The starting design is an 81-residue minibinder that lays two helices against a nucleoside diphosphate kinase regulator from Burkholderiales.

Starting design: SNVLQGLVNGVVIMLRHLYRSFGVSREEALKRAREMALNMVRAYLKASGKLSEVSEEEIEKMADEIAERVKEKLEEYFANQ

Target: MNHITNSFRVLNELDHVRIDRLLSRKGQAGDTLNELLDDADIVPPRQVPGDVVTMYTRVIVLDLADGAQRTLTLCYPEDADASAGFVSVLSPIGTALLGRRAGEETQWTTPTGAVQRLRIVELLFQPEASGDYTR

A model of the two together, with the target as the first chain:
Amino acid sequence: MNHITNSFRVLNELDHVRIDRLLSRKGQAGDTLNELLDDADIVPPRQVPGDVVTMYTRVIVLDLADGAQRTLTLCYPEDADASAGFVSVLSPIGTALLGRRAGEETQWTTPTGAVQRLRIVELLFQPEASGDYTR
Amino acid sequence: SNVLQGLVNGVVIMLRHLYRSFGVSREEALKRAREMALNMVRAYLKASGKLSEVSEEEIEKMADEIAERVKEKLEEYFANQ
């Protein structure tokens, strides 16, 4: 069953600022990620729902073409490591995941132009849920 | 193998992120290393279809090894701040 969801994403304020800075420094006009930033619901970290894929969220995803599951962590480029499942937010799959919720489906286009689809199955770790907000 | 190293690096990165961005103290980050390592080992085994094939004792031994390496890397990171 496909969960075709709305296009709205949820980002915390910190991630929004940091990603915007990253895009400005690289001089990239990454249209998809810039559009994501412009359209997203931006909230304080404490108000991010627990099922939202944020930066450094670890998630199980289901590849809808072959039924394979993978564990991924969304990260900034300096931490990207395919062998550990760390995918950059600048990559097509990372951009497709950012701000989506568990149960949603998303898609991206590979470098060869193929459209890939996945479902977000479960979050294993979300920084916002693990923070210490008493400061 | 590379799996173990990948799990160690992943836990370090996530705890460092909590420290830098979410108010988790140095002491608390070190204290969470074992629990996070356990969760990561279990998630890895579940995703590979092997969770039912590995004893709880072996899972805990893997998590202990990972946590020890995580604490060492975090201590080095904190020492250089």

On the binder's first helix, I13, M14, H17 and L18 cover a patch that includes target Y56, R58, F86, F125 and P127, while binder R16 pairs with target D79. The second helix runs past target S130, F125, R58 and E122. All structures and outcomes here are computed, so each verdict reflects a modelled interface rather than an experiment. Every replacement is made in the binder, and each variant is built from and compared with the current lead, the best design so far.

What happens with M to I at position 14, H to Y at position 17 and M to F at position 40? On the first helix, M14 touches target R58 and F125, and H17 touches target Y56 and P127. On the second, M40 meets target R58.

Prediction: Predicted affinity rises, and this variant becomes the current lead. I14 and F40 both reach target F86, Y17 hydrogen-bonds to target D15, and binder N39 gains hydrogen bonds to target R58 and the L124 backbone. Fuller burial of the F86 ring may help, though no single replacement can be credited.

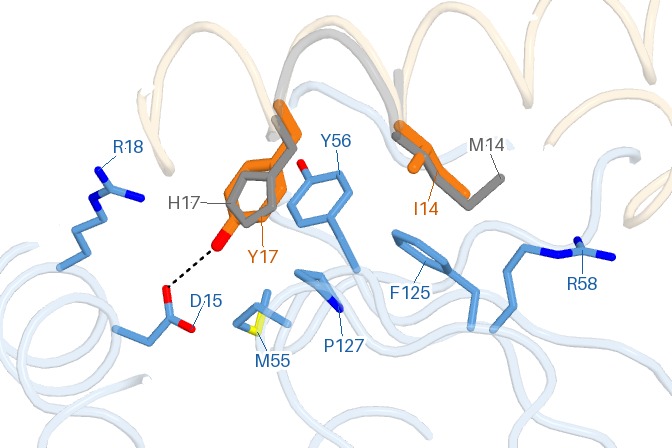
H to Y at position 17 and M to I at position 14 near target D15, Y56 and R58, with old side chains gray, new ones orange and target residues blue. In every panel, a dashed line is a polar contact in that particular model; the text follows the consensus of the predictions, so the two can differ.

How does I to E at position 13 fare? This first-helix isoleucine rests against target Y56, D79 and F86.

Prediction: Predicted affinity falls sharply. E13 still touches F86 but brings a negative charge close to D79, so repulsion is the likely cause.

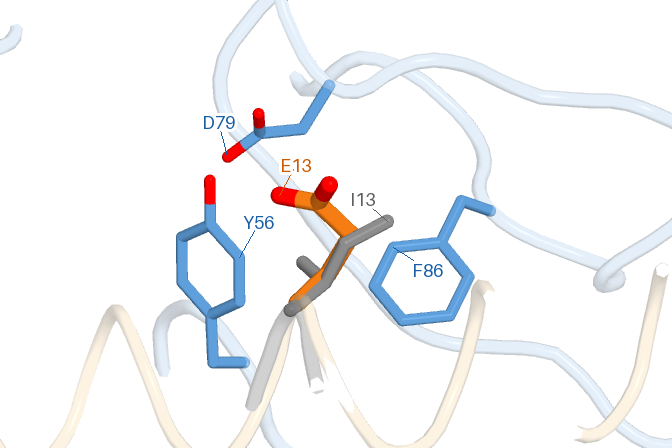
I to E at position 13, beside target Y56, D79 and F86.

What about E in another spot, Y to E at position 17? The tyrosine hydrogen-bonds to target D15 and lies against Y56 and P127.

Prediction: Here predicted affinity falls. E17 forms a salt bridge with target R18 but loses D15 and P127, and binder R20 now sits near the like-charged R18. The new ion pair apparently cannot make up for the ring.

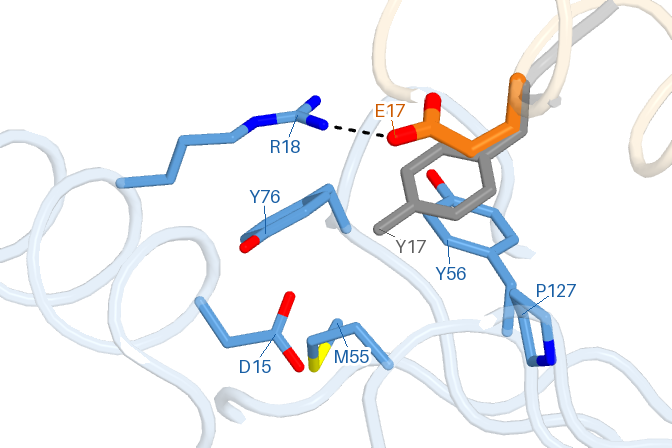
Y to E at position 17, among target D15, R18, Y56 and P127.

What follows from N to S at position 39 with F to Q at position 40? On the second helix, N39 hydrogen-bonds to target R58 and the L124 backbone, while F40 covers target R58 and F86.

Prediction: The pair brings a steep fall in predicted affinity. Both new side chains only graze the target, and binder I14 loses target R58 and F86. Lost hydrogen bonds and lost nonpolar packing could each contribute.

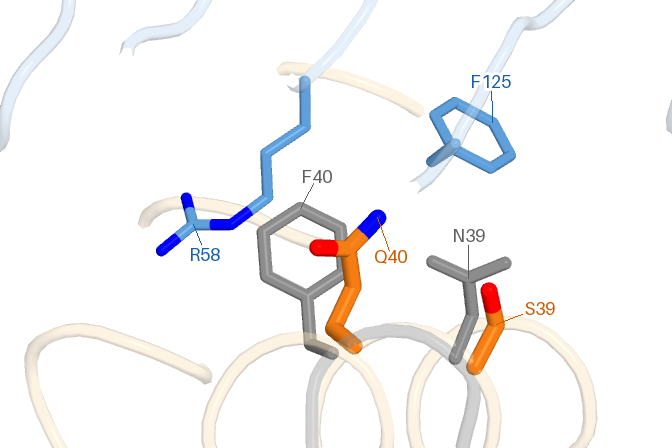
N to S at position 39 and F to Q at position 40 near target R58 and F125, with the old binder laid onto the new pose.

What does R to Q at position 32 do? This second-helix arginine hydrogen-bonds to target S130.

Prediction: Predicted affinity holds about level, and the current lead stays. Q32 has no lasting target contact, which suggests that the bond to S130 is worth little in this design.

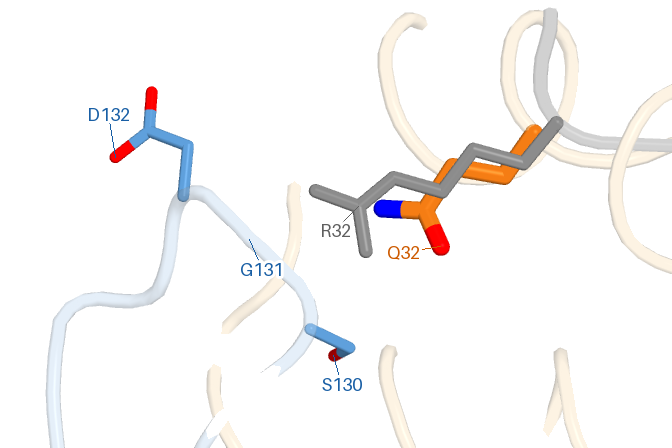
R to Q at position 32, near target S130, G131 and D132.

How about I to M at position 14, N to E at position 39 and F to M at position 40? I14 and F40 share target R58 and F86, I14 also meets target F125, and N39 bonds to target R58 and L124.

Prediction: Predicted affinity falls a long way. Neither methionine reaches F86, and E39 loses the asparagine's hydrogen bonds without forming a salt bridge to R58. This again points to the region around target R58 and F86, without separating the replacements.

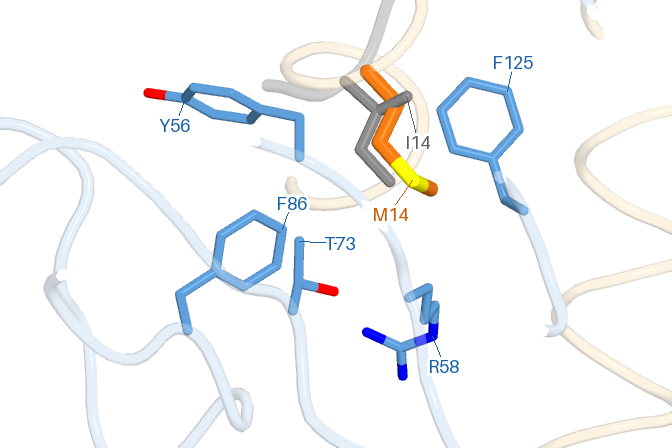
I to M at position 14, facing target R58, F86 and F125.

What comes of I to Y at position 13 with M to Q at position 36? I13 contacts target Y56, D79 and F86, and M36, on the second helix, leans on target F125.

Prediction: There is little change in predicted affinity, and neither replacement is kept. Y13 retains D79 and F86 and hydrogen-bonds to target D81, while Q36 still meets F125. Binder N39 loses its hydrogen bonds, so gains and losses may cancel.

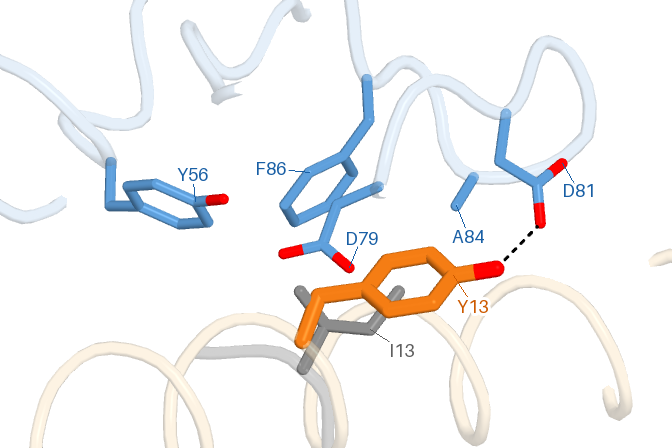
I to Y at position 13, beside target D79, D81 and F86.

What if the first helix takes G to R at position 10, R to M at position 20 and F to M at position 22? G10 and R20 only brush target F86 and R135, respectively. F22 lies against target P127, E128 and Y133, with a backbone hydrogen bond to T134.

Prediction: Predicted affinity falls heavily. R10 reaches target A84 and F86, but M20 finds no steady partner, M22 loses Y133 and T134, and binder S21 loses its bond to target R18. The contacts do not single out a cause.

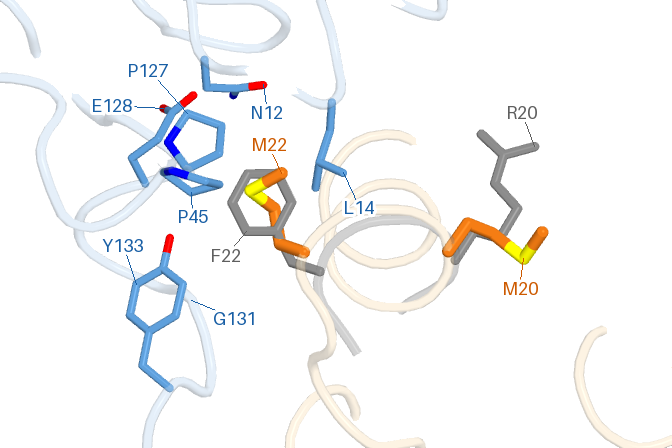
F to M at position 22 and R to M at position 20, with target P127, E128 and Y133.

Where do G to A at position 6 and F to V at position 22 take the design? G6, early in the first helix, has no steady partner, while F22 touches target P127, E128, Y133 and T134.

Prediction: Predicted affinity rises, and both replacements enter the current lead. A6 lightly touches target S83 and A84, and V22 sits against target D132 and Y133. D132 also gains contact with binder V24 and a salt bridge with binder R32, although binder Y17 loses its bond to target D15. The rearrangement may be responsible, as may alanine's greater preference for a helix.

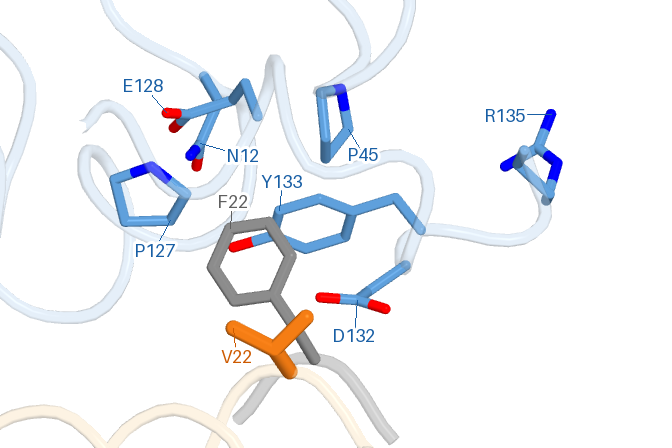
F to V at position 22, near target P127, D132 and Y133.

What is the effect of I to V at position 13 with A to H at position 43? I13 now touches target D79 and F86, and A43, on the second helix, skims target R58, T71 and L124.

Prediction: A large fall in predicted affinity follows. V13 keeps its partners and adds target Y56, while H43 meets target I60 and L124 and hydrogen-bonds to T71. Binder F40, however, loses target F86. The bulkier histidine may disturb nearby packing, but it is not tested alone.

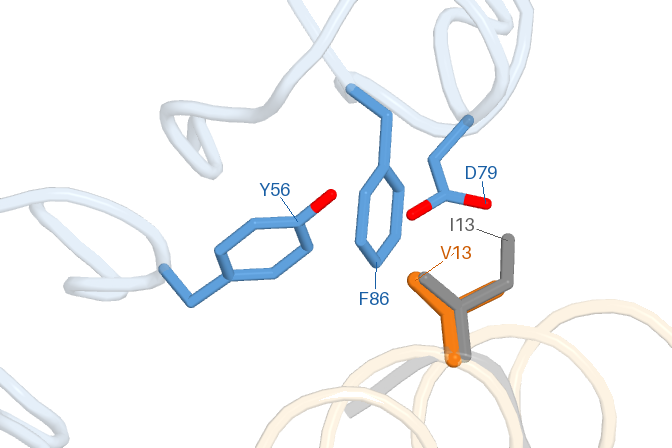
I to V at position 13, with target Y56, D79 and F86.

How does the design respond to L to V at position 18? This first-helix leucine rests on target F125.

Prediction: Predicted affinity falls steeply. V18 touches target F125 and P127, but binder V22 and V24 leave target D132, and binder S21 loses its backbone hydrogen bond to target R18. A shorter side chain may seat this end of the helix differently.

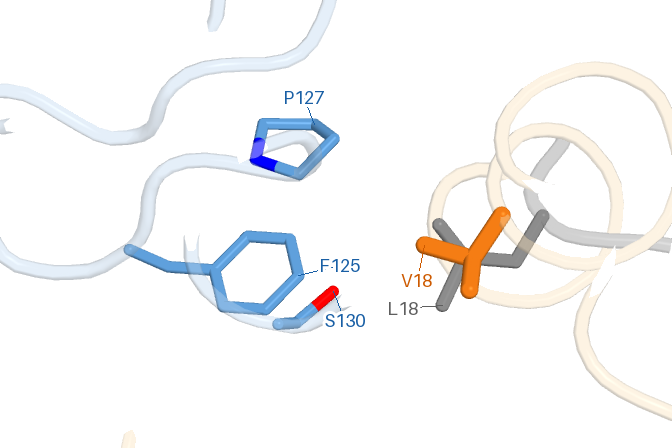
L to V at position 18, near target F125, P127 and S130.

And I to T at position 13? The isoleucine lies against target D79 and F86.

Prediction: Predicted affinity is essentially unchanged, so I13 stays. Threonine keeps both contacts, probably because it branches as isoleucine does and, although polar, brings no charge toward D79.

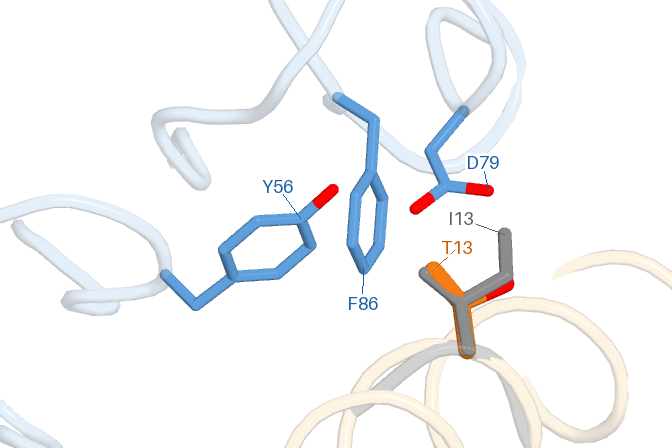
I to T at position 13, beside target Y56, D79 and F86.

What results from G to A at position 10, L to A at position 18 and K to E at position 46? G10 grazes target F86, L18 rests on target F125, and K46, on the second helix, just reaches target E122.

Prediction: Together they make predicted affinity fall. The binder shifts, with A10 against F86, A18 against target F125 and P127, and E46 without a steady partner. Binder V22 again leaves target D132, which fits a cost of shortening position 18, though the other replacements may contribute.

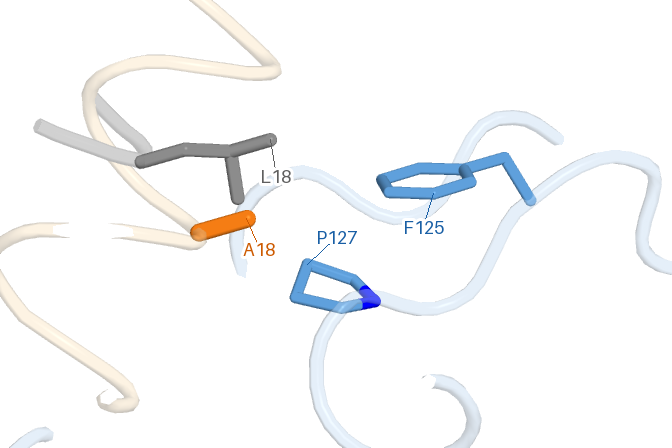
L to A at position 18, facing target F125 and P127.

What does Y to H at position 17 do on its own? In the current lead, the tyrosine contacts target Y56 and P127.

Prediction: Predicted affinity falls by a wide margin. H17 keeps both partners and adds a hydrogen bond to the target M55 backbone, so its own contacts do not explain the result. The cost may lie farther along, where binder V22 and V24 lose target D132 and binder S21 loses its bond to target R18.

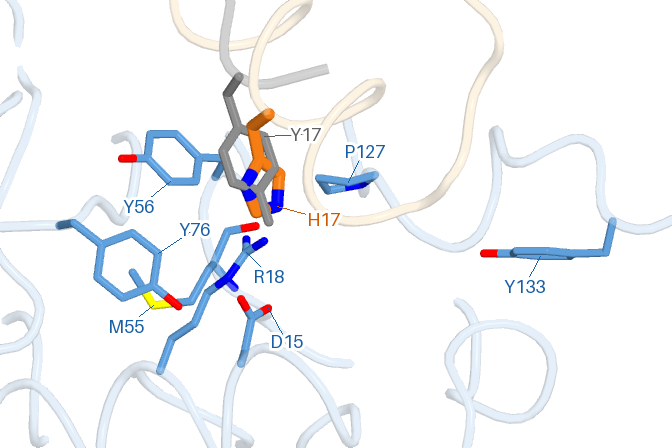
Y to H at position 17, among target M55, Y56 and P127.

How does R to K at position 20 compare? The arginine has no consistent target contact at this stage.

Prediction: Predicted affinity stays about the same, and R20 is retained. Lysine also finds no partner and keeps the positive charge, which plausibly leaves the interface undisturbed.

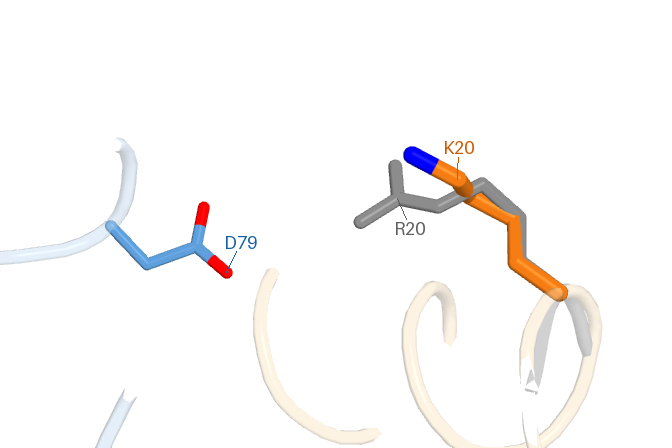
R to K at position 20, near target D79.

What happens with I to M at position 13 and R to A at position 32? I13 touches target D79 and F86, and R32 forms a salt bridge with target D132.

Prediction: The fall in predicted affinity is large. M13 keeps only F86, A32 has no steady contact, and binder V22 and V24 lose D132. The arginine may matter more here than when it bonded to target S130, but the methionine could share the blame.

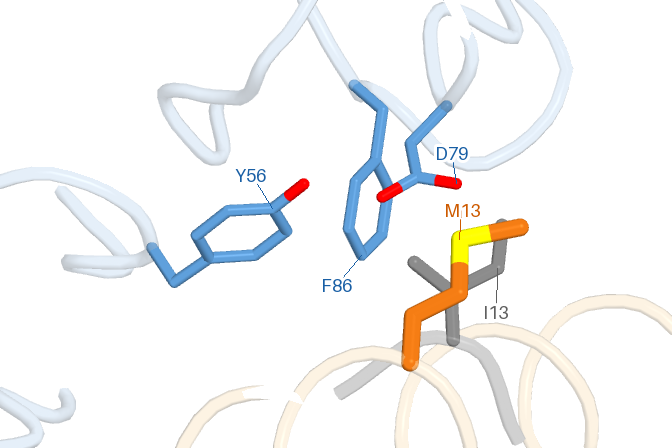
I to M at position 13, with target Y56, D79 and F86.

What about A to V at position 47? This alanine, late in the second helix, makes no lasting contact with the target.

Prediction: Predicted affinity rises, and V47 joins the current lead. It settles against target I60, Q69 and R70. Its added methyl groups probably extend the nonpolar contact onto these strands.

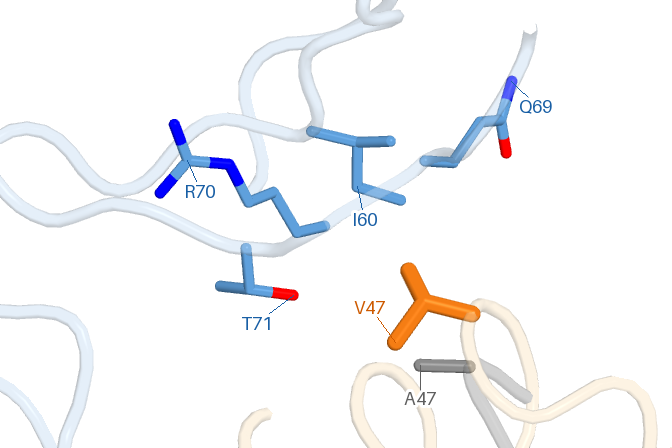
A to V at position 47, beside target I60, Q69, R70 and T71.

How do I to M at position 14 and Y to H at position 17 behave together? I14 meets target R58, F86 and F125, and Y17 meets target Y56 and P127.

Prediction: Predicted affinity hardly moves, and the current lead stands. M14 trades F86 for Y56, and H17 touches only Y56. Histidine alone was very costly earlier, so its effect seems to depend on context. Binder M14 or V47 may compensate, and the contacts with target D132 survive this time.

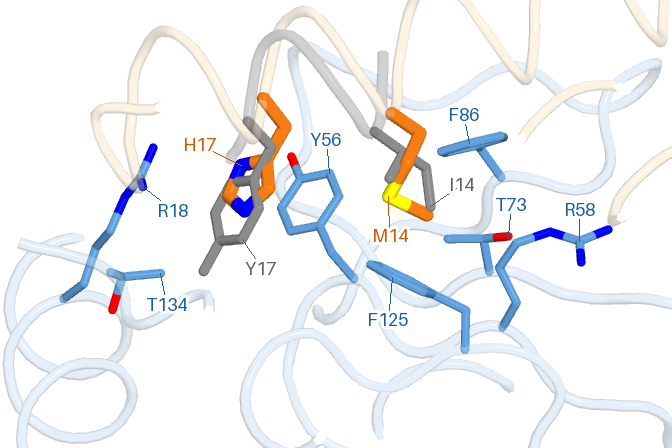
I to M at position 14 and Y to H at position 17, near target Y56, R58, F86 and F125.

What comes of R to K at position 20 with F to P at position 40? R20 now forms a salt bridge with target D79, and F40 covers target R58 and F86.

Prediction: Predicted affinity falls sharply. K20 has no steady partner, P40 only brushes R58, and binder R16 also loses its salt bridge to D79. Proline is the likelier cause, since it removes the aromatic ring and tends to disrupt helices, although lysine was tolerated only in a lead where R20 was unpaired.

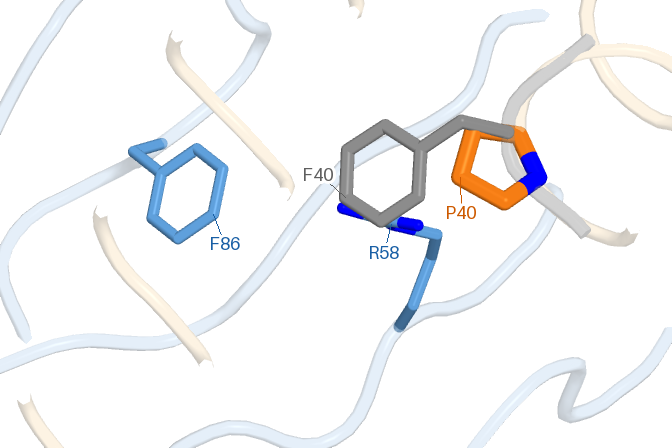
F to P at position 40, facing target R58 and F86.

The best design overall is the lead that gains V47. It differs from the start at A6, I14, Y17, V22, F40 and V47, and its predicted affinity is far higher, with a confidently modelled interface.

Final design: SNVLQALVNGVVIILRYLYRSVGVSREEALKRAREMALNFVRAYLKVSGKLSEVSEEEIEKMADEIAERVKEKLEEYFANQ

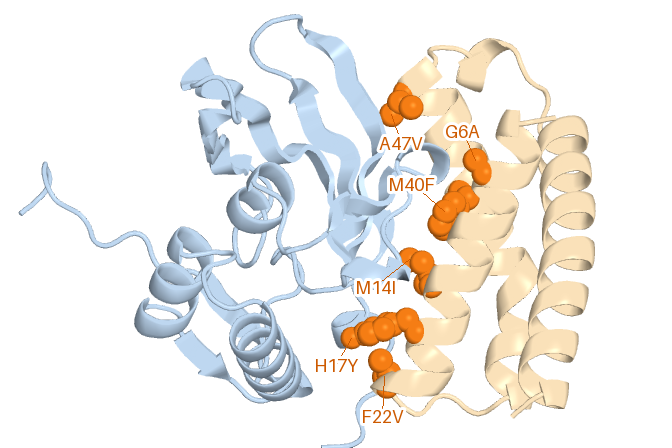
The whole final complex, with the target pale blue, the binder pale orange and side chains that differ from the start as orange spheres.

Against this target, the predictions favor nonpolar cover over target R58, F86 and F125. Binder I14, an aromatic F40 and a full-length L18 supply it, with the amide of binder N39 hydrogen-bonding alongside. Tyrosine is the most dependable choice at binder position 17, against target Y56 and P127, though histidine matches it in one combination. Around this core, the predictions favor compact nonpolar side chains: V47 against the target's strands, and V22, introduced together with A6, beside target D132, which also pairs with binder R32. Binder position 13 accepts isoleucine or threonine, and tyrosine in one pairing.

They disfavor glutamate at binder position 13, next to target D79, and at position 17, as well as a shorter side chain at position 18. Combinations that remove binder N39 or F40, including one that puts proline in the helix, also fare poorly. An added hydrogen bond or salt bridge is no guarantee of higher predicted affinity, especially when existing packing is lost along the way.